The surface this antibody Fv covers is mostly helical, a patch of small and hydrophobic side chains interspersed with arginines and bordered by loops. It belongs to an anti-sigma factor antagonist from Micromonosporaceae. Every structure and outcome described here is a model's prediction, and none comes from an experiment.

Target sequence: MAFDCTIERQDDRLVVVPEGDIDVASAAAMRQVLQQIMDRREYHHIDVDMRAVTFLDSSGLGMFVAAHRAATARGVALRLIEPGPVVRMVLEVTNLNEVLTGTTAQPS

Starting design: VH: EVQLVQSGAEVKKPGSSVKVSCKASGYTSSNYNFSWVRQAPGQGLEWMGEIIPVIGITYYAQKFQGRVTITADESTSTAYMELSSLRSEDTAVYYCARGPNIVDVGLTYWGQGTLVTVSS VL: NFMLTQPHSVSESPGKTVTISCTRSSGDIGSFFIQWYQQRPGSAPTTVIYRDDERPSGVPDRFSGSIDSSSNSASLTISGLKTEDEADYYCQSFDSSLNALVFGGGTKLTVL

Folding the sequences together gives this model.
Amino acid sequence: MAFDCTIERQDDRLVVVPEGDIDVASAAAMRQVLQQIMDRREYHHIDVDMRAVTFLDSSGLGMFVAAHRAATARGVALRLIEPGPVVRMVLEVTNLNEVLTGTTAQPS
Amino acid sequence: EVQLVQSGAEVKKPGSSVKVSCKASGYTSSNYNFSWVRQAPGQGLEWMGEIIPVIGITYYAQKFQGRVTITADESTSTAYMELSSLRSEDTAVYYCARGPNIVDVGLTYWGQGTLVTVSS
Amino acid sequence: NFMLTQPHSVSESPGKTVTISCTRSSGDIGSFFIQWYQQRPGSAPTTVIYRDDERPSGVPDRFSGSIDSSSNSASLTISGLKTEDEADYYCQSFDSSLNALVFGGGTKLTVL
């Protein structure tokens, strides 16, 4: 179960860029990365760039909700950005777009 | 405004189960959660667990794992908490509560509470 | 896993100021926001402090919250104490590893 992502630093912001599928096999690894970033308390903004994510199931979605709850409880802004068509549909069907992206159905 | 209305008080025998309901009204969004918190007589608040119906996820406090089942019916905006294998120490007021949204972990809305008495 | 410890009881006279502490056993108190709830006898809890130091609409400005990193604690301060403030008070935090709410043991405030 290999989880791979790129992390880019922009002042008080980190951009985390996962690639491929976010499902039961990879969700735990992704959660762990996000938790470690938040535990450092160096950044108040974490963007997860979903552009290269091709699949998102209930395990991945649940992981992002849990990560967002932890971030909100710490005063850290965690948001999904650049969702592709599949991810965007999942967010719309579950009515979680506003919660997880921090905006309406699309970035502004 | 959000309102949480719970089912009425119950008297139960040891070894039985109880199922408490919590109906929510006044929502303008389908994104809601339900937490369950209990309070034994003269004691403090104790978190039991939570459900986030839109994604079907439940969380349980370790102490209640295996005895508590939290469910929701989205069509009626109602959550349920079922506690099995009741003991006298389960006598308590059971509250449902929630935050302003599913990601905020503070509990801003509370039901009126449901007294469950477990006696022989 | 951590605990939040509160004094069992505090008392003070009307018009005075009282402070109720909430000490975290392990890890930093500042890692997650602290909420404070008031519970009058026979009633459900209500929020008096949200996100460490914010007051919900309708809560008097004599209620305030603060965080002290050096003692690893949060505090609820009630100034201009009124007899109606007599209640139980609970602090609450979040354990992200368990996705669980953690309540303090509660403090009974008596206004004499």

Numbering runs sequentially along each chain. Binder residues always carry VH or VL, and residues without that prefix belong to the target.

At the start, CDR-H2 lays aliphatic side chains against target Leu61, Val65 and Leu96, while VH Glu50 forms a salt bridge with Arg69. CDR-H3 covers His68 and Arg69, and the VL loops gather around Ala73. Each candidate is built from, and compared with, the best design so far, called the reference.

Taken as a pair, VL F32L/F94Y appears to favor binding in the model. In CDR-L1, VL Phe32 lies against Ala73 and Arg74, whereas the smaller leucine keeps only Ala73. In CDR-L3, VL Phe94 covers Ala70 and Ala73, and tyrosine shifts to Arg69 and Ala73. VL Asp28 stops leaning on Arg41, and VL Asn99 loses its hydrogen bond to Arg69. A ring with a polar tip plausibly suits the neighboring arginine, though either substitution could supply the gain. This candidate becomes the reference.

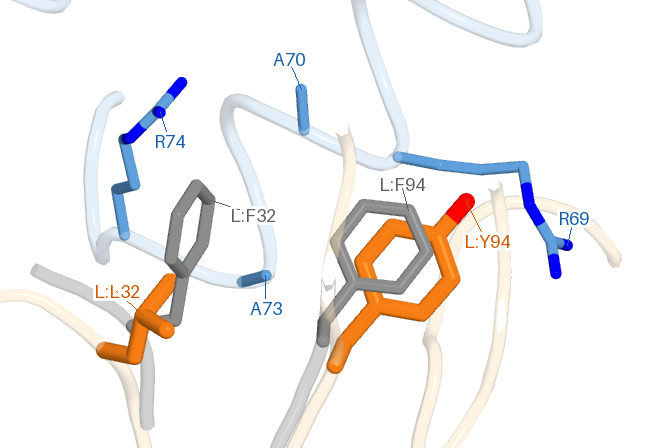
VL F32L/F94Y beside target Arg69, Ala70, Ala73 and Arg74, with old side chains gray, new ones orange and target residues blue. Dashes in these pictures mark polar contacts in a single prediction; a bond that most other predictions lack is treated as absent in the text.

Where VL S31A/F33Y is made, predicted affinity slips. VL Ser31 in CDR-L1 only grazes Arg41, Ala73 and Arg74, and alanine settles against Arg41. Tyrosine keeps what VL Phe33 has, a backbone-to-backbone hydrogen bond with Ala73 and contact with Ala73 and Gly75, and adds Thr72. The extra contact brings no benefit, perhaps because a hydroxyl suits the arginines around VL position 31 better than a bare methyl. The reference stands.

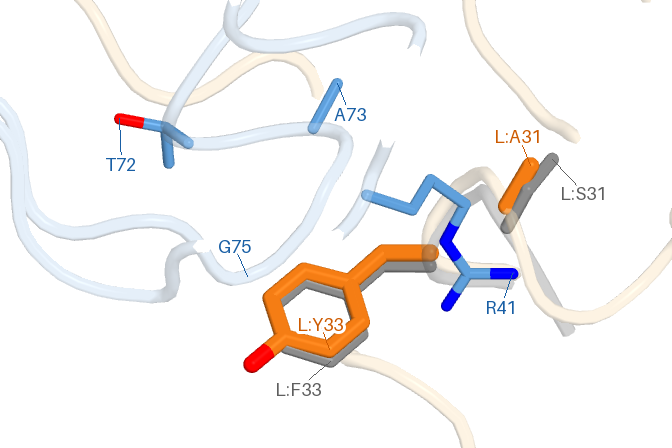
VL S31A/F33Y with target Arg41, Thr72, Ala73 and Gly75.

For VH V103L with VL S96G, the model reports severely impaired binding. In the reference, VH Val103 of CDR-H3 nestles among His68, Arg69 and Val99, and VL Ser96 of CDR-L3 meets Ala70. The candidate cannot be placed reliably, so its contacts are unknown. Leucine may be too long for the valine's niche, or glycine may loosen its loop. Neither is kept.

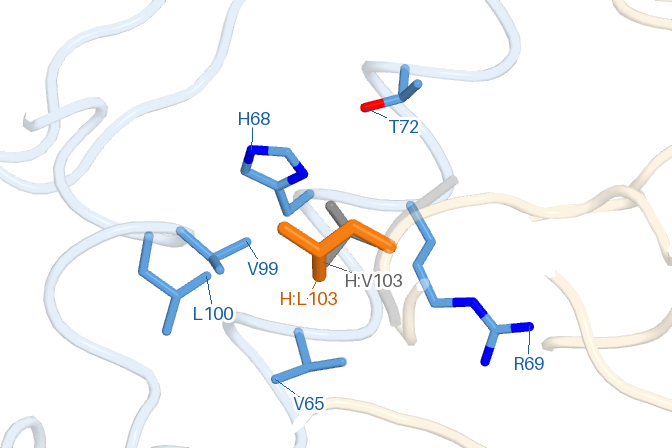
VH V103L among target Val65, His68, Arg69 and Val99.

The binder with VH E50S/I55L is expected to bind far less avidly than the reference. These CDR-H2 substitutions remove the carboxylate that pairs with Arg69 and reshape the side chain resting on Leu61 and Val65. No trustworthy complex emerges. Loss of the salt bridge is the natural suspect, since serine is short and uncharged, but the pair does not isolate it. Both are discarded.

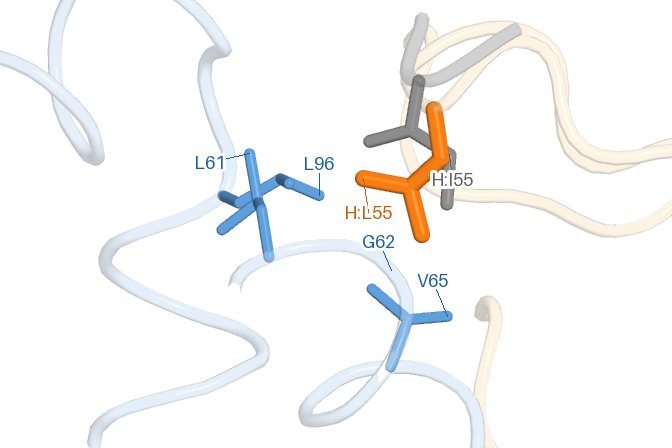
VH I55L laid onto the earlier design's pose, near target Leu61, Gly62, Val65 and Leu96.

After VH V103I with VL Y94W, the binder is predicted to bind much more loosely. Both substitutions enlarge residues that touch Arg69: VH Val103, which also meets His68 and Val99, and VL Tyr94, which also meets Ala73. The new arrangement is too uncertain to read. Crowding around the arginine is a reasonable guess, and the reference is unchanged.

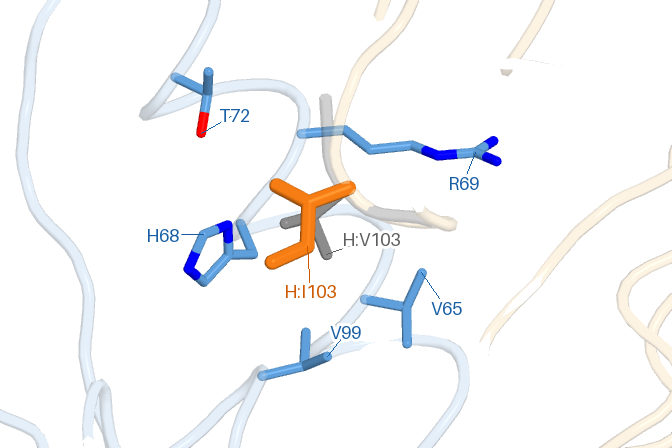
VH V103I with target His68, Arg69, Thr72 and Val99.

Taken together, VH E50F/D104M appears to disfavor binding strongly in the model. Phenylalanine cannot reproduce the salt bridge from VH Glu50 to Arg69, and methionine replaces a CDR-H3 aspartate that merely brushes Thr72 and Pro107. The candidate finds no dependable docking position. Both a small polar and a large aromatic replacement for VH Glu50 now accompany steep losses, suggesting that its charge matters. The pair is dropped.

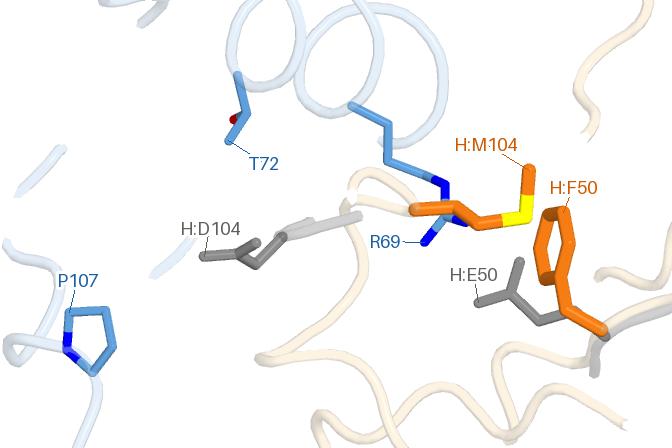
VH E50F/D104M laid onto the earlier design's pose, with target Arg69, Thr72 and Pro107.

Where VH I57T/I102V is made, computed affinity climbs. VH Ile57 in CDR-H2 hardly reaches Gly62, and threonine has no lasting contact. In CDR-H3, trimming VH Ile102 to valine gives up contact with Val65 and Leu96 but preserves the backbone hydrogen bond to Arg69. Meanwhile VH Val54 comes to rest on Leu96. Smaller side chains may let the loops seat more comfortably, although the contacts alone do not establish that. Both substitutions enter the reference.

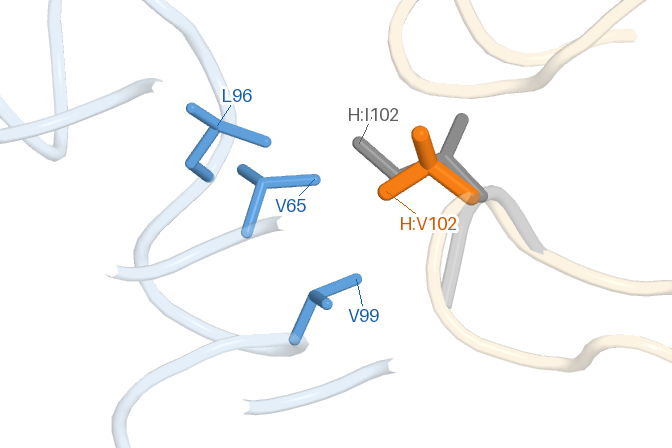
VH I102V near target Val65, Leu96 and Val99.

For VH I55L with VL F33Y, the model reports essentially unaltered binding. VH Ile55 touches Val65 in this reference, and leucine reaches Leu61 as well, but VH Ile52 parts from Arg69 and VH Val54 from Leu96. The tyrosine reproduces the phenylalanine's interactions with Ala73 and Gly75. Gains and losses may cancel. This tolerance hints that VH E50S and VL S31A are the costly members of their earlier pairs. The reference is retained.

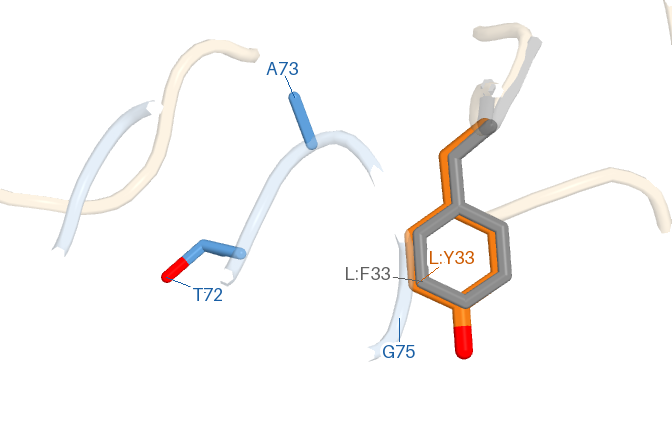
VL F33Y beside target Thr72, Ala73 and Gly75.

The binder with VH N31S/P100E should, by prediction, bind more avidly than the reference. In CDR-H1, VH Asn31 hydrogen-bonds to the backbone of Asn95 and touches Leu96, while the shorter serine bonds to the backbone of Thr94. In CDR-H3, VH Pro100 leans on Pro107, whereas glutamate has no regular partner. VH Ile52 also loses contact with Arg69. The gain could reflect a better-placed hydrogen bond, release of proline's backbone constraint, or added negative charge facing an arginine-rich surface. The pair is carried forward.

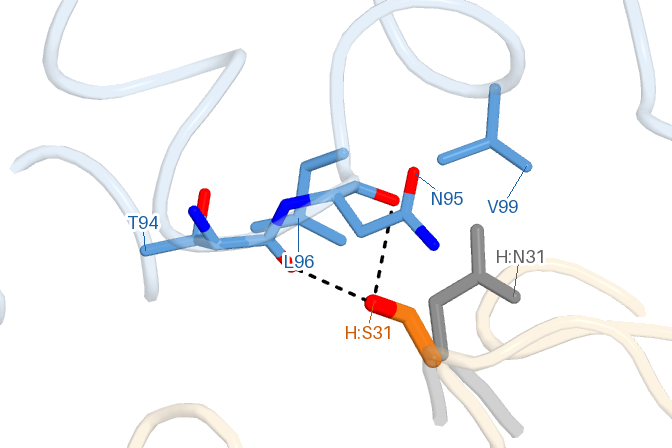
VH N31S with target Thr94, Asn95, Leu96 and Val99.

After VH V54I with VL F33M, modelled binding is much looser. VH Val54 in CDR-H2 spans Thr94 and Leu96, but the larger isoleucine retains only Thr94. Methionine still covers Ala73 and Gly75, yet lacks the backbone hydrogen bond that VL Phe33 makes with Ala73, and VL Leu32 leaves Ala73 too. Losses on both chains suggest that the Fv sits less well overall. Neither substitution is adopted.

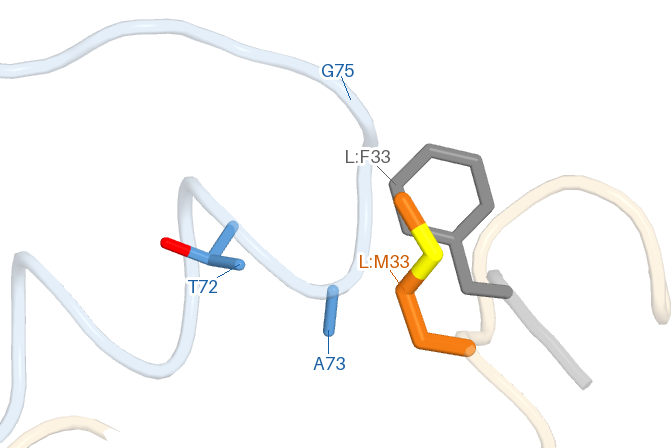
VL F33M against target Thr72, Ala73 and Gly75.

Taken jointly, VH N101P and VL S96T appear to weaken predicted binding greatly. Proline touches Val99 just as VH Asn101 does, and threonine keeps the serine's contact with Ala70 and hydrogen bond to Arg74. The contacts therefore do not explain the result. Proline and beta-branched threonine both restrict the backbone, so strain in CDR-H3 or CDR-L3 is possible. The reference stays.

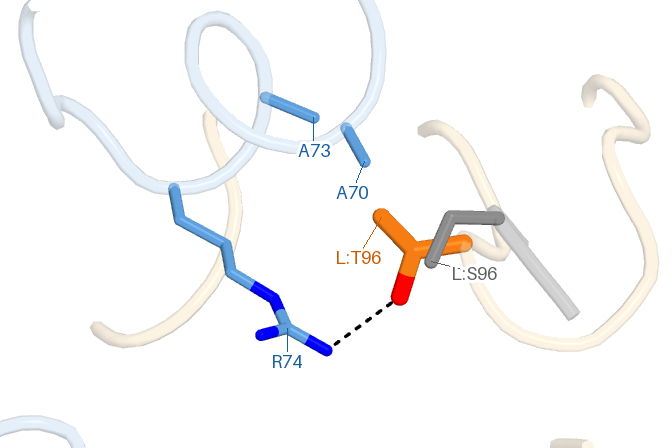
VL S96T near target Ala70, Ala73 and Arg74.

Where VH V102Q and VL F33H are made, expected affinity falls sharply. Both original residues hydrogen-bond through their backbones, VH Val102 to Arg69 and VL Phe33 to Ala73, and the latter's ring covers Ala73 and Gly75. The model settles on no convincing complex. More polar side chains may fit these surroundings poorly, but their effects cannot be separated, and both are set aside.

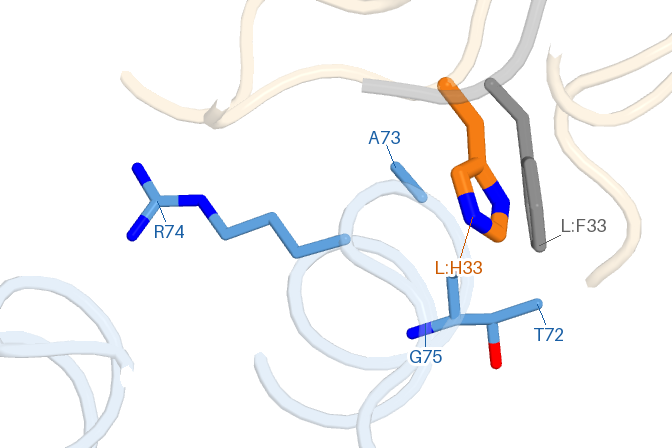
VL F33H with target Thr72, Ala73, Arg74 and Gly75.

For VH S30N/V102Q, the model reports heavily impaired binding. VH Ser30 in CDR-H1 skims Asn95, and asparagine makes no consistent contact. VH Gln102 hydrogen-bonds to the backbone of Asn95 and touches Leu96, but the valine's backbone bond to Arg69 is gone. Glutamine here features in two large losses, so its long polar side chain may draw CDR-H3 out of position. The candidate is not kept.

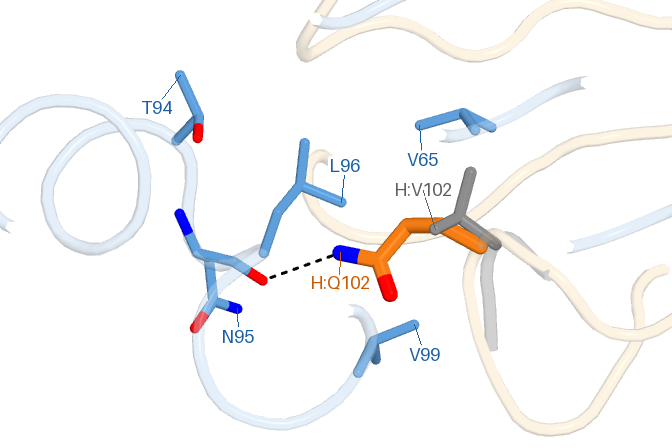
VH V102Q among target Val65, Thr94, Asn95 and Leu96.

The binder with VH S30T and VL F33A is expected to bind about as avidly as the reference. Threonine turns the serine's glancing approach into a hydrogen bond with the Asn95 backbone and contact with Val99. Alanine gives up the ring's packing and the backbone bond to Ala73, and VH Val105, VL Leu32 and VL Tyr94 also withdraw from that residue. In exchange, VH Val102 and VH Val103 reach Val65, and VL Asn99 bonds to target Arg31. The grip seems to be redistributed, so VL Phe33 is dispensable in at least this setting. The reference remains.

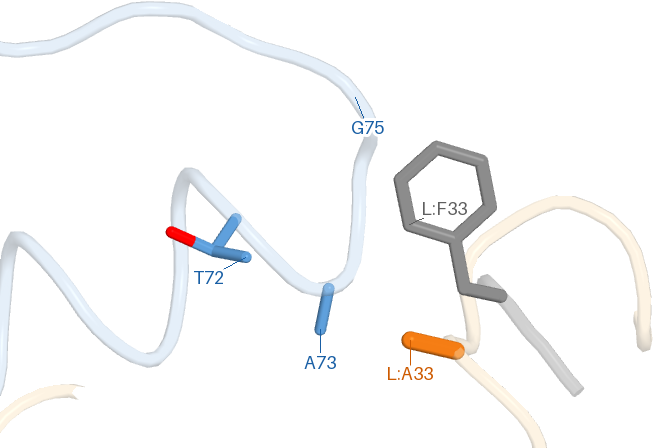
VL F33A beside target Thr72, Ala73 and Gly75.

After VL L32F/Y94F, which restores the starting residues, the binder is predicted to bind more loosely. VL Phe32 touches Ala73 and Arg74, as the leucine now does. VL Phe94 still lies on Arg69 and Ala73 but lacks the hydrogen bond that tyrosine makes to Arg69 in this reference. VL Ser96 also loses its bond to Arg74. These polar losses plausibly explain the decline, so leucine and tyrosine stay.

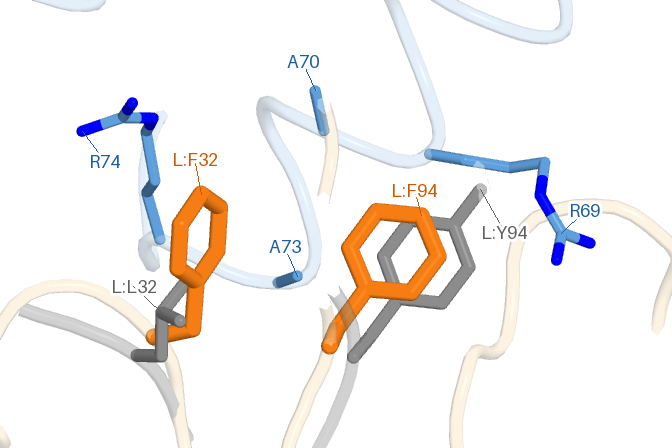
VL L32F/Y94F with target Arg69, Ala70, Ala73 and Arg74.

Taken as a pair, VH E100W/N101H appears to disfavor binding in the model. Tryptophan reaches Gln106 and Pro107, where the glutamate has no stable contact, and histidine trades the asparagine's contact with Val99 for Ala105. This part of CDR-H3 thus engages the target's C-terminal end, which may be too mobile to repay the loss of a helical contact and a negative charge. Both substitutions are left behind.

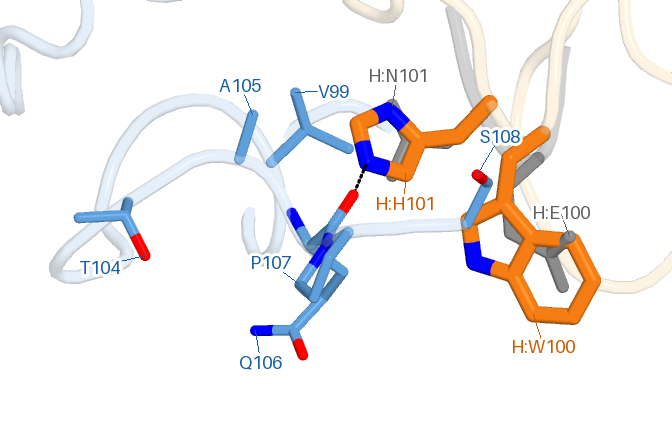
VH E100W/N101H near target Val99, Ala105, Gln106 and Pro107.

Where VH Y27W and VL S31Y are made, computed affinity drops steeply. Neither tyrosine nor tryptophan at VH position 27 holds any contact with the target. VL Ser31 rests on Arg41, and tyrosine keeps that contact, lies against Arg74 and hydrogen-bonds to Asp39 and Arg74. These richer contacts do not account for the loss. The added bulk might distort CDR-H1 or CDR-L1, and the reference is kept.

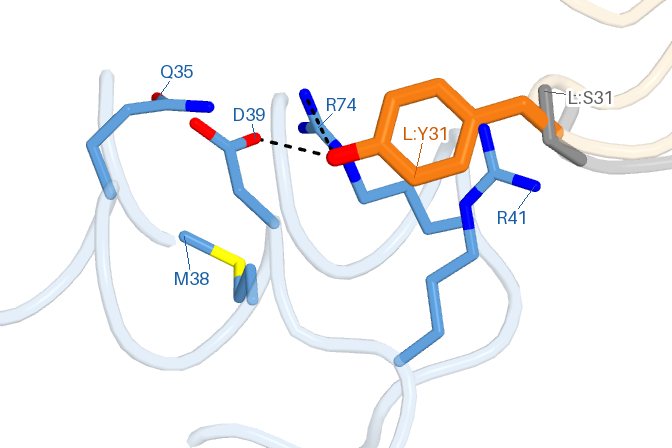
VL S31Y with target Asp39, Arg41 and Arg74.

The best design overall carries VH N31S/I57T/P100E/I102V and VL F32L/F94Y. It is predicted to bind far better than the starting design, and its interface is modelled with confidence.

Final design: VH: EVQLVQSGAEVKKPGSSVKVSCKASGYTSSSYNFSWVRQAPGQGLEWMGEIIPVIGTTYYAQKFQGRVTITADESTSTAYMELSSLRSEDTAVYYCARGENVVDVGLTYWGQGTLVTVSS VL: NFMLTQPHSVSESPGKTVTISCTRSSGDIGSLFIQWYQQRPGSAPTTVIYRDDERPSGVPDRFSGSIDSSSNSASLTISGLKTEDEADYYCQSYDSSLNALVFGGGTKLTVL

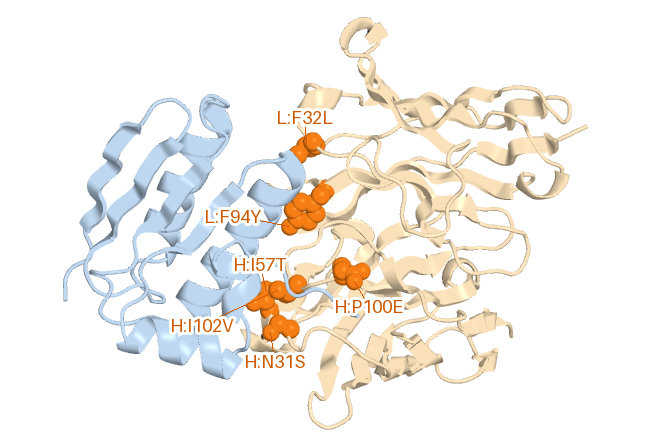
The whole final complex, with the target pale blue, the binder pale orange and side chains that differ from the start as orange spheres.

The predictions favor a binder organized around target Arg69. That arginine takes a carboxylate from VH Glu50, hydrogen bonds from VL Tyr94 and the VH Val102 backbone, and compact hydrophobic cover from VH Val103 and VH Val105. Beside it, modest aliphatic side chains at VH positions 54 and 55 suit Leu61, Val65, Thr94 and Leu96, while VH Asn101 meets Val99. VL Leu32 and VL Phe33 cover Ala73, although tyrosine or alanine can replace the latter in some combinations. At the rim, the favored residues are small and polar or acidic: VH Ser31 at the Thr94 backbone, VL Ser96 at Arg74, and VL Ser31 and VL Asp28 at Arg41.

Because the substitutions come in pairs, each warning about a single position is an inference. The predictions argue against removing the charge at VH position 50, enlarging VH Val54 or VH Val103, and placing proline at VH position 101 or glutamine at VH position 102. Methionine and histidine at VL position 33 also accompany large losses, and bulky aromatics that collect peripheral contacts go unrewarded. What the predictions favor is a close fit of mostly small side chains on the helical surface, with charged and polar partners for its arginines.